# Supplementary note: binder side chains at the helical face of a DUF1772 domain-containing protein

## The site and the starting design

The site centers on a phenylalanine of the target, exposed on a long helix, where both helices of the binder came together in the starting model. The target is a DUF1772 domain-containing protein from Actinomycetes, and the sequence shown may be only one domain of it. The binder is a minibinder of 63 residues.

Target sequence: MRKSLVRTVFRRFSPTTENRLLRPFLVVSGVVVGAGWFEMRVVIPQWAKASNAKEVAEALERSGHMASGKQFWALLGPAALPLTAANLYAALGSEGPRRGPWLLSAGTAAAMSVATATYFAPELHKLSDAHHLEDSEVRERIRRRVRLDQVRLGALTAAWWAGLRALSR

Starting binder sequence: LEKIIIKLFLFQFSLISKFAKKYKKKDDDDDDDDDDDDSKKLQKDYQNFQKIQIFLLIILIFE

Modelled complex:
């Protein structure tokens, strides 16, 4: 990307303004990562051991993943999405050693937000309504969902660390 | 501020580990408890963890 084009489209902010965007983004991202680890270590094991459609639907309800997960995202999303967008915009206009880690952090957070909206949230709803699926298909969907959740959580955790590196620079 | 953000992360992990042990132990024990009571405890702990997260977010954002 040419520097003159980036300067025309993406304004460079002062270091003070960059920190004011990055700090709240990192706090919110840290909370999002914490929520993901709570889900992975506490919530998901409650339903991921299910062997059939009835069992997984009941376990999802008992764990509270459907209700409490939705409530949390509804409260957090209005903060997380604008901060992610603002940080991506600011990182694209930034220069120096901060730019790389900042783009990685904000870019990954944006990508995982899209993945959550298009796959992770809808797939959890499909599992909760999976009464018509065969046992083998239910087990495969559970295994895939958990594996992809591990990838998402790992990516978001690494993005959070990259954001800390950007803050230090 | 970096130290505070790192401490936030570590605090969340401490709580997560405590809850993970609590519900891993119940999963390993005999299944003679009332499932409705266990479900209510888990959902309450889930909501309490979320309340702690929101509280921390508010404090640190407006600091």
């Amino acid at each position: 990307m040419r520097k003159s084009l980036v300067r025309t489209v993406f304004r460079r902010f002062s270091p003070t303004t960059e920190n004011r965007l990055l700090r709240p983004f990192l706090v919110v991202s840290g909370v999002v990562v914490g929520a993901g680890w709570f889900e992975m270590r506490v919530v998901i094991p409650q339903w991921a051991k299910a062997s059939n459609a009835k069992e997984v639907a009941e376990a999802l309800e008992r764990s509270g993943h459907m209700a409490s997960g939705k409530q949390f995202w509804a409260l957090l999303g209005p903060a997380a999405l604008p901060l992610t967008a603002a940080n991506l915009y600011a990182a694209l206009g930034s220069e120096g050693p901060r730019r790389g880690p900042w783009l990685l952090s904000a870019g990954t957070a944006a990508a995982m937000s899209v993945a959550t909206a298009t796959y992770f949230a809808p797939e959890l709803h499909k599992l909760s309504d999976a009464h018509h699926l065969e046992d083998s298909e239910v087990r495969e969907r559970i295994r895939r969902r958990v594996r992809l959740d591990q990838v998402r959580l790992g990516a978001l955790t690494a993005a959070w660390w990259a954001g800390l590196r950007a803050l230090s620079r | 501020l970096e130290k505070i953000i790192i401490k936030l992360f570590l605090f969340q992990f401490s709580l997560i580990s405590k809850f993970a042990k609590k519900y891993k132990k119940k999963d390993d024990d005999d299944d003679d408890d009332d499932d409705d009571d266990d479900s209510k405890k888990l959902q309450k702990d889930y909501q309490n963890f979320q309340k702690i997260q929101i509280f921390l977010l508010i404090i640190l954002i407006f600091e």

Every structure and every binding effect in this note was computed, not measured, and whether any of these designs really binds is unknown.

The central phenylalanine is F38. In the starting model, the binder's I16 and F19 reached it from helix 1, and Y46 and F49 from helix 2. To one side lay a nonpolar patch of the target, made of V27, V28, V31, F72 and, further along, L26, W160 and L164. Polar features framed it: the target's R23 at one end, E39 and R41 beside F38, and exposed backbone at G30, E61, R62 and S68. The binder met that backbone mostly with glutamine side chains.

Each candidate below was made from the best design so far, and its swaps were carried forward only where the text says so.

## Helix 2 across F38 and V31, and the nearby edge at V42

The first candidate carried Y23F, on helix 1 of the binder. Its predicted effect was strongly unfavorable for binding, and the swap was dropped. Y23 had sat at the rim of the interface, only grazing the target's V42 and Q46. The swap removed one hydroxyl group and kept the ring. The model gave no reliable placement for F23, so there were no new contacts to compare, and the slight old ones do not explain so large a drop.

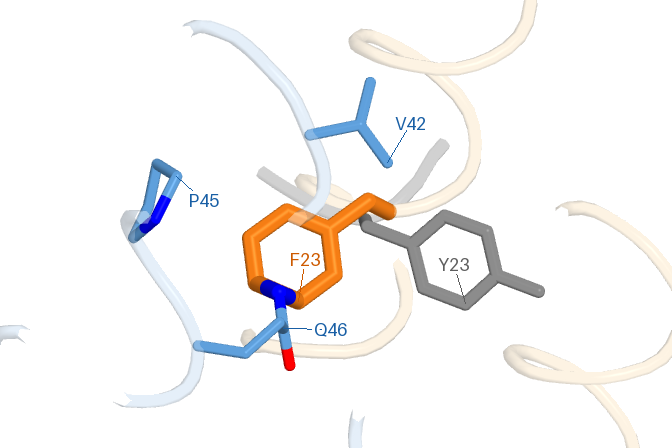
Close-up of Y23F near target residues V42, P45 and Q46, with the old side chain in gray, the new one in orange and the target in blue. The close-ups each come from a single predicted structure, whose polar contacts are dashed; the text goes by what most predictions agree on, which may be fewer bonds.

The next candidate joined two swaps on helix 2, Y46W/F49Y. With both present, the binder's hold on the target was predicted to loosen, and the best design so far stayed in place. Y46 had packed against the target's F38, V43, G64 and S68 and hydrogen-bonded to E39. W46 kept F38 and S68 and touched E39, but the hydrogen bond was gone. Y49 stayed on G34 and F38, reached A35, and gained a hydrogen bond to the backbone of G34. Losing the polar link to E39 may have contributed, but the pair was tested together, so neither swap can be blamed alone.

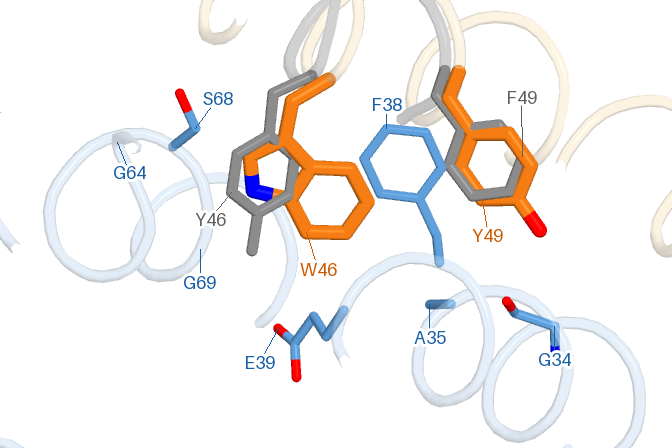
Close-up of Y46W/F49Y beside target residues G34, A35, F38, E39, G64, S68 and G69.

Q53N came next, also on helix 2. Swapping it in gave a binder modelled as weaker, and Q53 was kept. The Q53 side chain had hydrogen-bonded to the backbone of the target's V31 while packing on V31, A35 and F72. N53 touched only V31. Asparagine carries the same amide on a shorter side chain, so lost reach is a likely reason. Q12, on the binder's other helix, also lost its hydrogen bond to the backbone of G30.

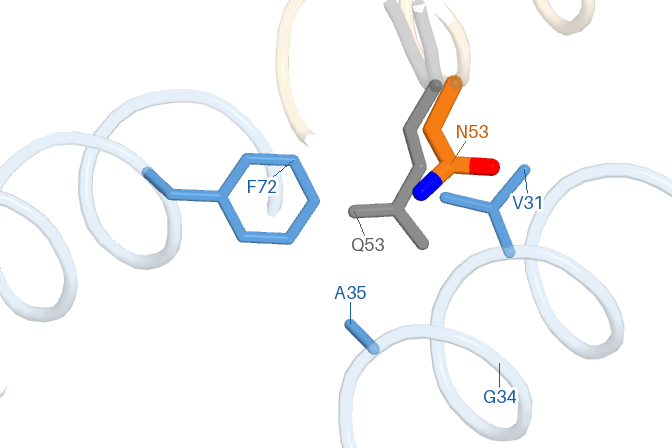
Close-up of Q53N beside target residues V31, G34, A35 and F72.

Another candidate changed the neighboring aromatic, F49L. This variant showed reduced predicted binding, and F49 remained. F49 had packed on the target's G34 and F38, whereas L49 kept only F38. Leucine is nonpolar too, but it is smaller and has no ring, which probably left this spot less well filled. Q53 also lost its hydrogen bond to the backbone of V31, so the effect was not confined to position 49.

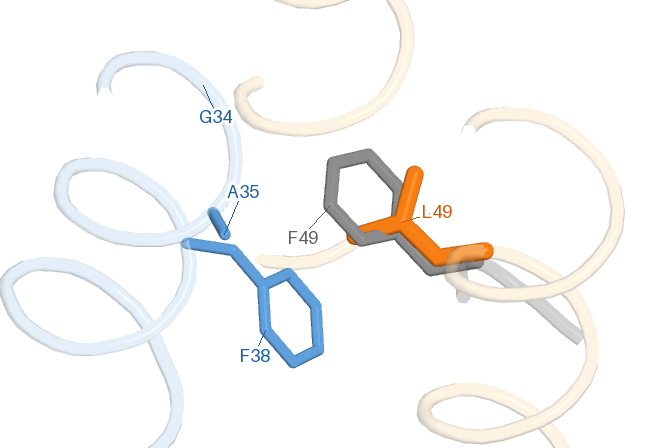
Close-up of F49L beside target residues G34, A35 and F38.

Two helix 2 positions then changed at once, Q53W/L57R. Per the model, binding moved far downward relative to the best design so far, and neither swap was kept. Q53 had supplied the hydrogen bond and packing around V31, and L57 had packed on the target's V28 and V31. Neither new side chain could be placed with confidence. An arginine's charge is a plausible poor match for two valines, and tryptophan cannot replace glutamine's amide, but the shares of the two swaps cannot be separated.

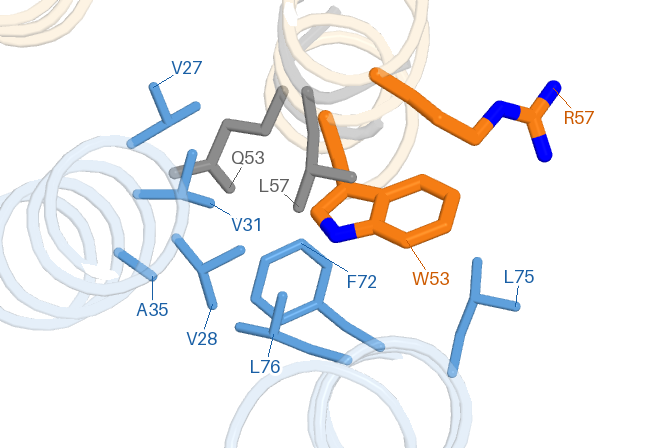
Close-up of Q53W/L57R beside target residues V27, V28, V31, A35, F72, L75 and L76.

The next candidate returned to position 46 with a single swap, Y46F. The predicted effect was unfavorable for binding, and the tyrosine stayed. F46 kept all of the old packing, on the target's F38, V43, G64 and S68. What it lost was the hydrogen bond to E39. Because only a hydroxyl had been removed, the missing polar partner for that acidic residue is the likeliest reason, although Q53 also lost its packing on V31 and A35.

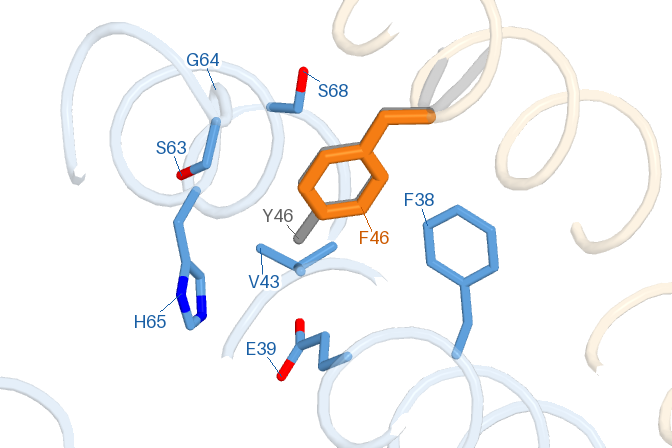
Close-up of Y46F beside target residues F38, E39, V43, S63, G64, H65 and S68.

## Helix 1 on F38, and the turn at E61 to G64

F19D placed an acid on the helix 1 side of F38. With it present, the binder's hold on the target was predicted to loosen greatly, and F19 was retained. F19 had packed on the target's F38 and V42, both nonpolar. D19 had no reliable placement in the model. A small, charged side chain facing a phenylalanine and a valine is a poor chemical match, which probably accounts for much of the loss.

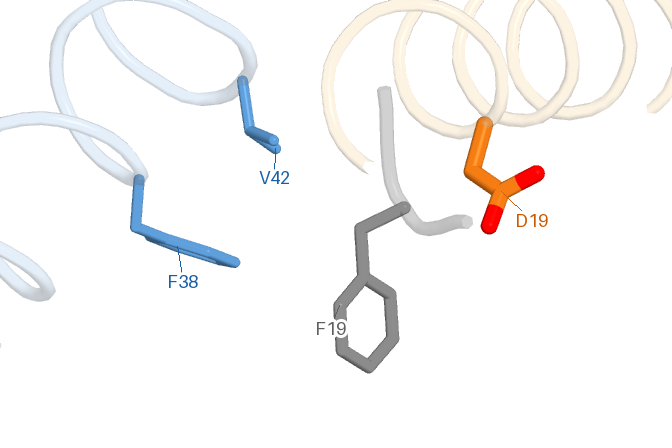
Close-up of F19D, laid onto the earlier design's pose, beside target residues F38 and V42.

Q43R followed, on helix 2. With this swap the binder was modelled as binding just like the best design so far, and it was not carried forward. The Q43 side chain had hydrogen-bonded to the backbone of the target's E61 and R62 and packed on G64. R43 kept only the packing on G64, and S39 lost its own hydrogen bond to the backbone of R62. These losses carried no predicted cost, which suggests that the hydrogen bonds here contributed little.

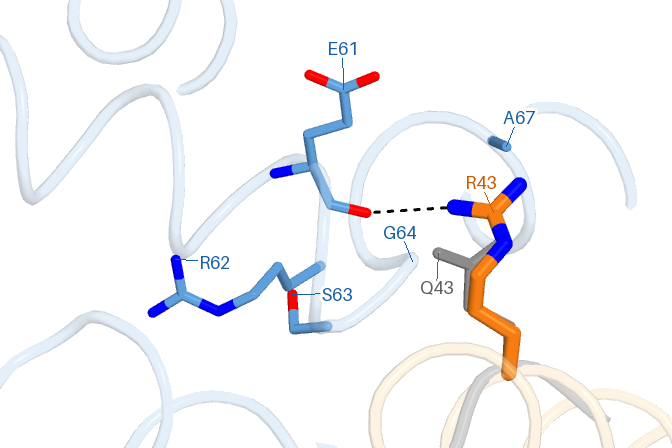
Close-up of Q43R beside target residues E61, R62, S63, G64 and A67.

## Helix 1 along L26, W160 and G30

The next candidate made two conservative swaps on helix 1, I5L/I16V. The variant showed improved predicted binding and became the best design so far, so both swaps were carried forward. I5 had packed on the target's L26, W160 and L164, and L5 kept these and added V27. V16 kept W37, F38 and R41 but gave up G34. Nearby, the binder's I6 and F9 gained contact with W161. The fuller packing around L5 may have helped, but the two swaps were never separated.

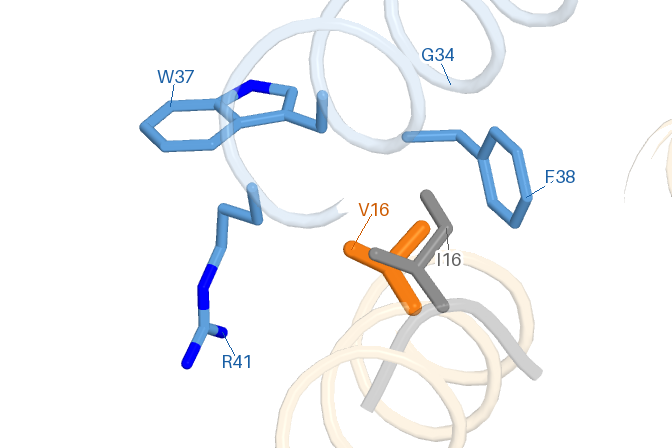
Close-up of I16V beside target residues G34, W37, F38 and R41.

L5N then put a polar side chain at the same position. Per the model, binding moved downward, and L5 was kept. L5 had touched the target's L26, V27, W160 and L164, while N5 held on to L164 alone. A polar amide among nonpolar side chains is the simplest explanation. The binder's I6 also lost W161, and Q53 lost its hydrogen bond to the backbone of V31.

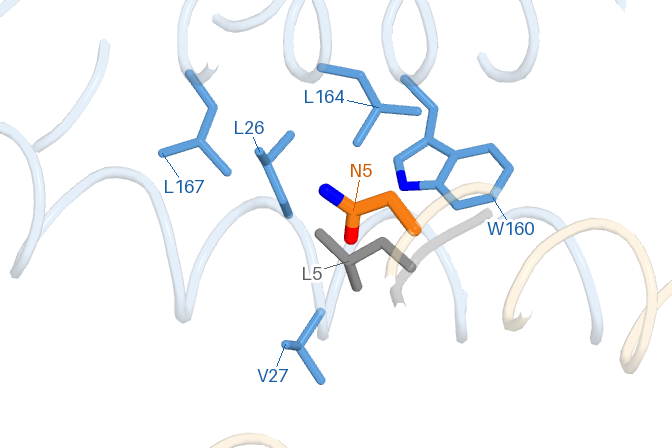
Close-up of L5N beside target residues L26, V27, W160, L164 and L167.

A candidate spanning both helices carried Q12Y/S39Q. Its predicted effect was strongly unfavorable for binding, and both original residues stayed. The Q12 side chain had hydrogen-bonded to the backbone of the target's G30 and packed on G34, and Y12 kept only G34. The S39 side chain had hydrogen-bonded to the backbone of R62 and packed on R62, and Q39 kept only the packing. Each swap put a larger side chain in a place where a hydrogen bond was then lost. That may matter, but the pair does not show which position was responsible.

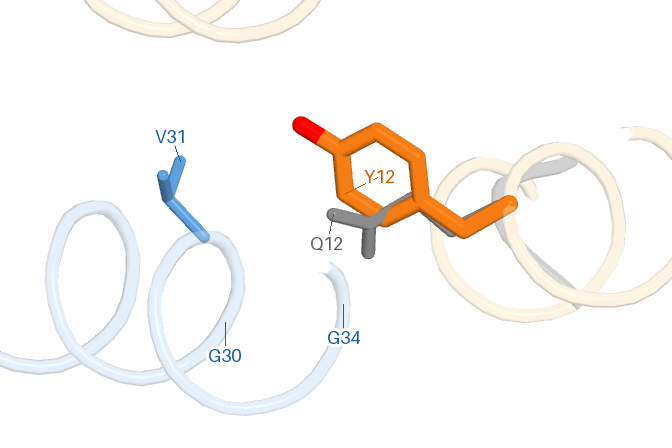
Close-up of Q12Y beside target residues G30, V31 and G34.

L5M/L57S again combined the two helices. With both in place, the binder's hold was predicted to loosen, and neither was adopted. M5 kept the target's L26, V27 and L164 but lost W160. L57 had packed on V27, V28 and V31, and S57 made only faint contact with V27 and V31. Serine is small and polar, so it could be expected to leave that nonpolar patch poorly covered, yet the contribution of M5 remains unknown.

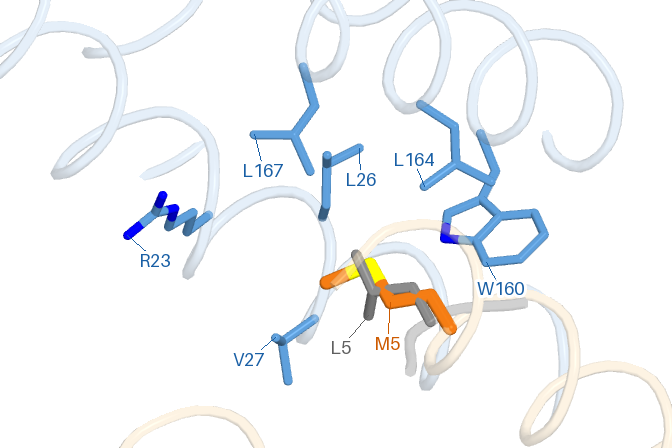
Close-up of L5M beside target residues R23, L26, V27, W160, L164 and L167.

## The F38 and V31 contacts again

F49Q tested a polar side chain at the helix 2 aromatic. Swapping it in gave a binder modelled as much weaker, and F49 stayed. F49 had packed on the target's G34, A35 and F38, while Q49 had no dependable placement. Exchanging a nonpolar ring for an amide beside F38 is the probable cause, in keeping with the smaller loss when leucine stood here.

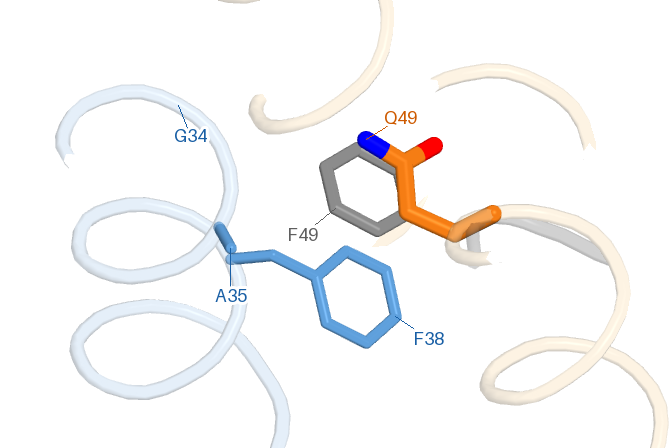
Close-up of F49Q beside target residues G34, A35 and F38.

The next candidate combined F19L/Q53W. This variant showed greatly reduced predicted binding, and the best design so far was unchanged. L19 still packed on the target's F38. W53 packed on V27, G30 and V31, but the hydrogen bond to the backbone of V31 and the contact with F72 were gone. Elsewhere, Q43 lost its hydrogen bonds to the backbone of E61 and R62, while E2 gained a salt bridge with R165. The bulky, amide-free W53 is a plausible contributor, though F19L cannot be cleared.

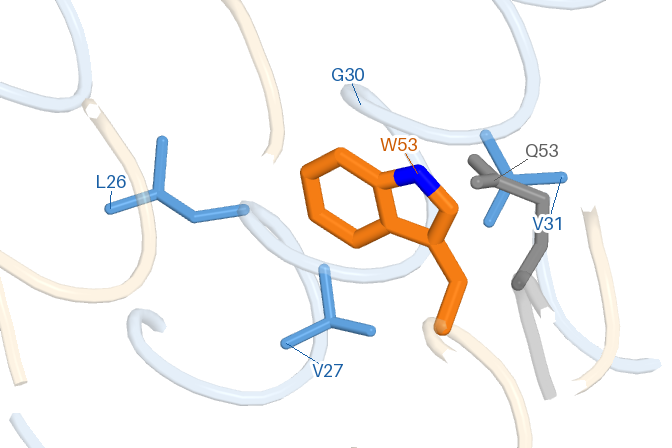
Close-up of Q53W, with the old binder laid onto the new pose, beside target residues L26, V27, G30 and V31.

## The binder's first residue, near R23

L1F changed the residue just before helix 1. Per the model, binding moved upward, and F1 was carried forward into a new best design so far. L1 had packed on the target's R23 and L167, and F1 kept both and added V27. The larger aromatic side chain probably covered more of this end of the site. The gain came even though Y46 lost its hydrogen bond to E39 in this model.

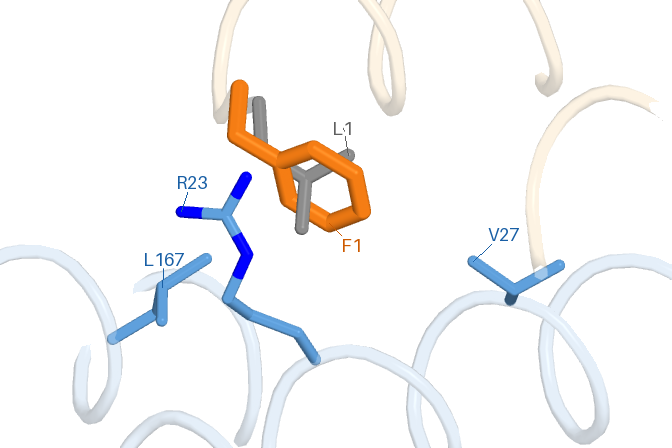
Close-up of L1F beside target residues R23, V27 and L167.

The same position then took a polar side chain, F1Q. The predicted effect was favorable for binding, and Q1 replaced F1 in the best design so far. F1's packing on the target's R23, V27 and L167 disappeared, and Q1 instead hydrogen-bonded to R23. The backbone of L60, near the end of helix 2, also gained a hydrogen bond to R23. A polar partner for a charged arginine is a reasonable explanation, outweighing the lost packing.

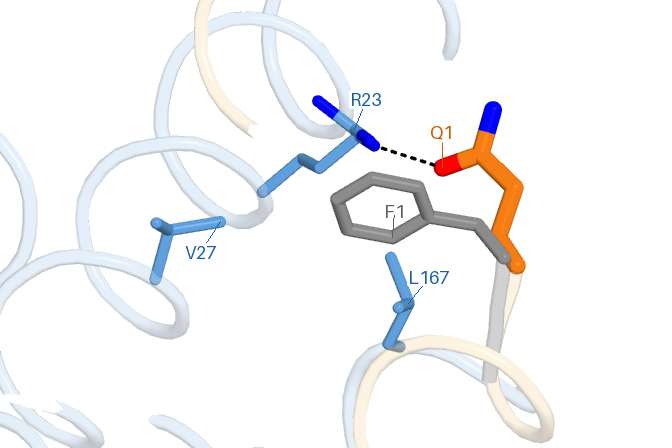
Close-up of F1Q beside target residues R23, V27 and L167.

## Y46 and E2 in the updated design

Y46T revisited helix 2. With it present, the binder's hold on the target was predicted to stay the same, and the tyrosine was kept. Y46 now packed on the target's F38, V43, G64 and S68 without the earlier hydrogen bond to E39. T46 kept F38 and S68. Since that hydrogen bond was already absent, the swap had less to lose, which may be why the smaller side chain was tolerated.

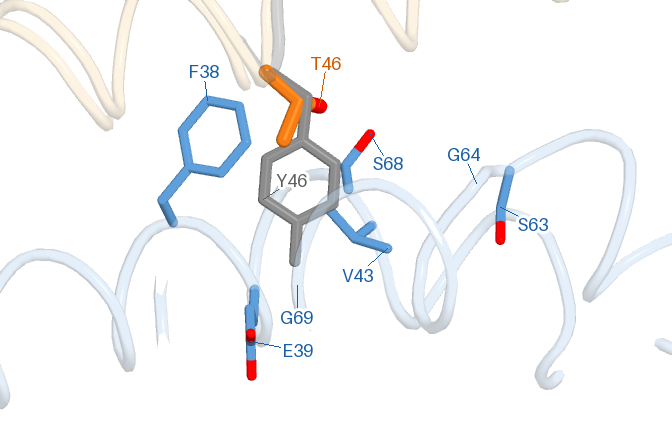
Close-up of Y46T beside target residues F38, E39, V43, S63, G64, S68 and G69.

E2I exchanged an acid for a nonpolar residue at the start of helix 1. Swapped in, it left the binder modelled as binding just like the best design so far, and E2 was retained. E2 had packed on the target's L164 and S168, and I2 kept both and added L167. The extra nonpolar contact brought no predicted gain, and the contacts do not show why.

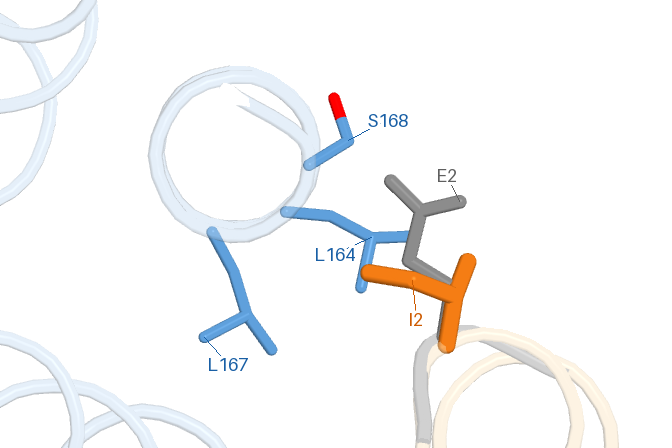
Close-up of E2I beside target residues L164, L167 and S168.

## The best design overall

The best design overall was therefore the one carrying L1Q/I5L/I16V relative to the start, and it was predicted to bind far more strongly than the starting design.

Final binder sequence: QEKILIKLFLFQFSLVSKFAKKYKKKDDDDDDDDDDDDSKKLQKDYQNFQKIQIFLLIILIFE

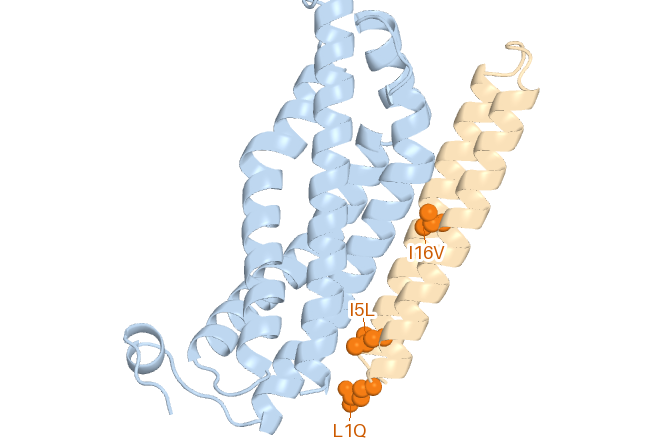
The whole final complex, with the target in pale blue, the binder in pale orange and the side chains that differ from the start as orange spheres.

## What this target wants from a binder

The predictions favored a nonpolar core around the target's F38. Position 49 of the binder called for phenylalanine: leucine cost something and glutamine much more, while tyrosine was tested only alongside another swap. Position 19 also needed a nonpolar side chain, and aspartate there was best avoided. Whether leucine could serve at 19 is unresolved.

At V31, the predictions favored glutamine at position 53, long enough to hydrogen-bond to the target's backbone while packing beside it. Asparagine was weaker, and tryptophan appeared only in pairs that fared much worse. Q12 at G30 may play a similar part, but its one test was shared with S39.

Along L26, V27, W160 and L164, leucine suited position 5 and asparagine did not; methionine was never judged alone. L57 probably belongs to the same nonpolar patch, though both of its replacements came with other swaps.

Near R23, the predictions favored glutamine over phenylalanine, and phenylalanine over leucine, at position 1. Positions 2 and 43 were more forgiving in the swaps tried. Position 46 depended on context: losing the tyrosine's hydroxyl was costly while it hydrogen-bonded to E39, yet threonine was tolerated once that bond was absent. Y23 was best left alone, for reasons the contacts do not reveal.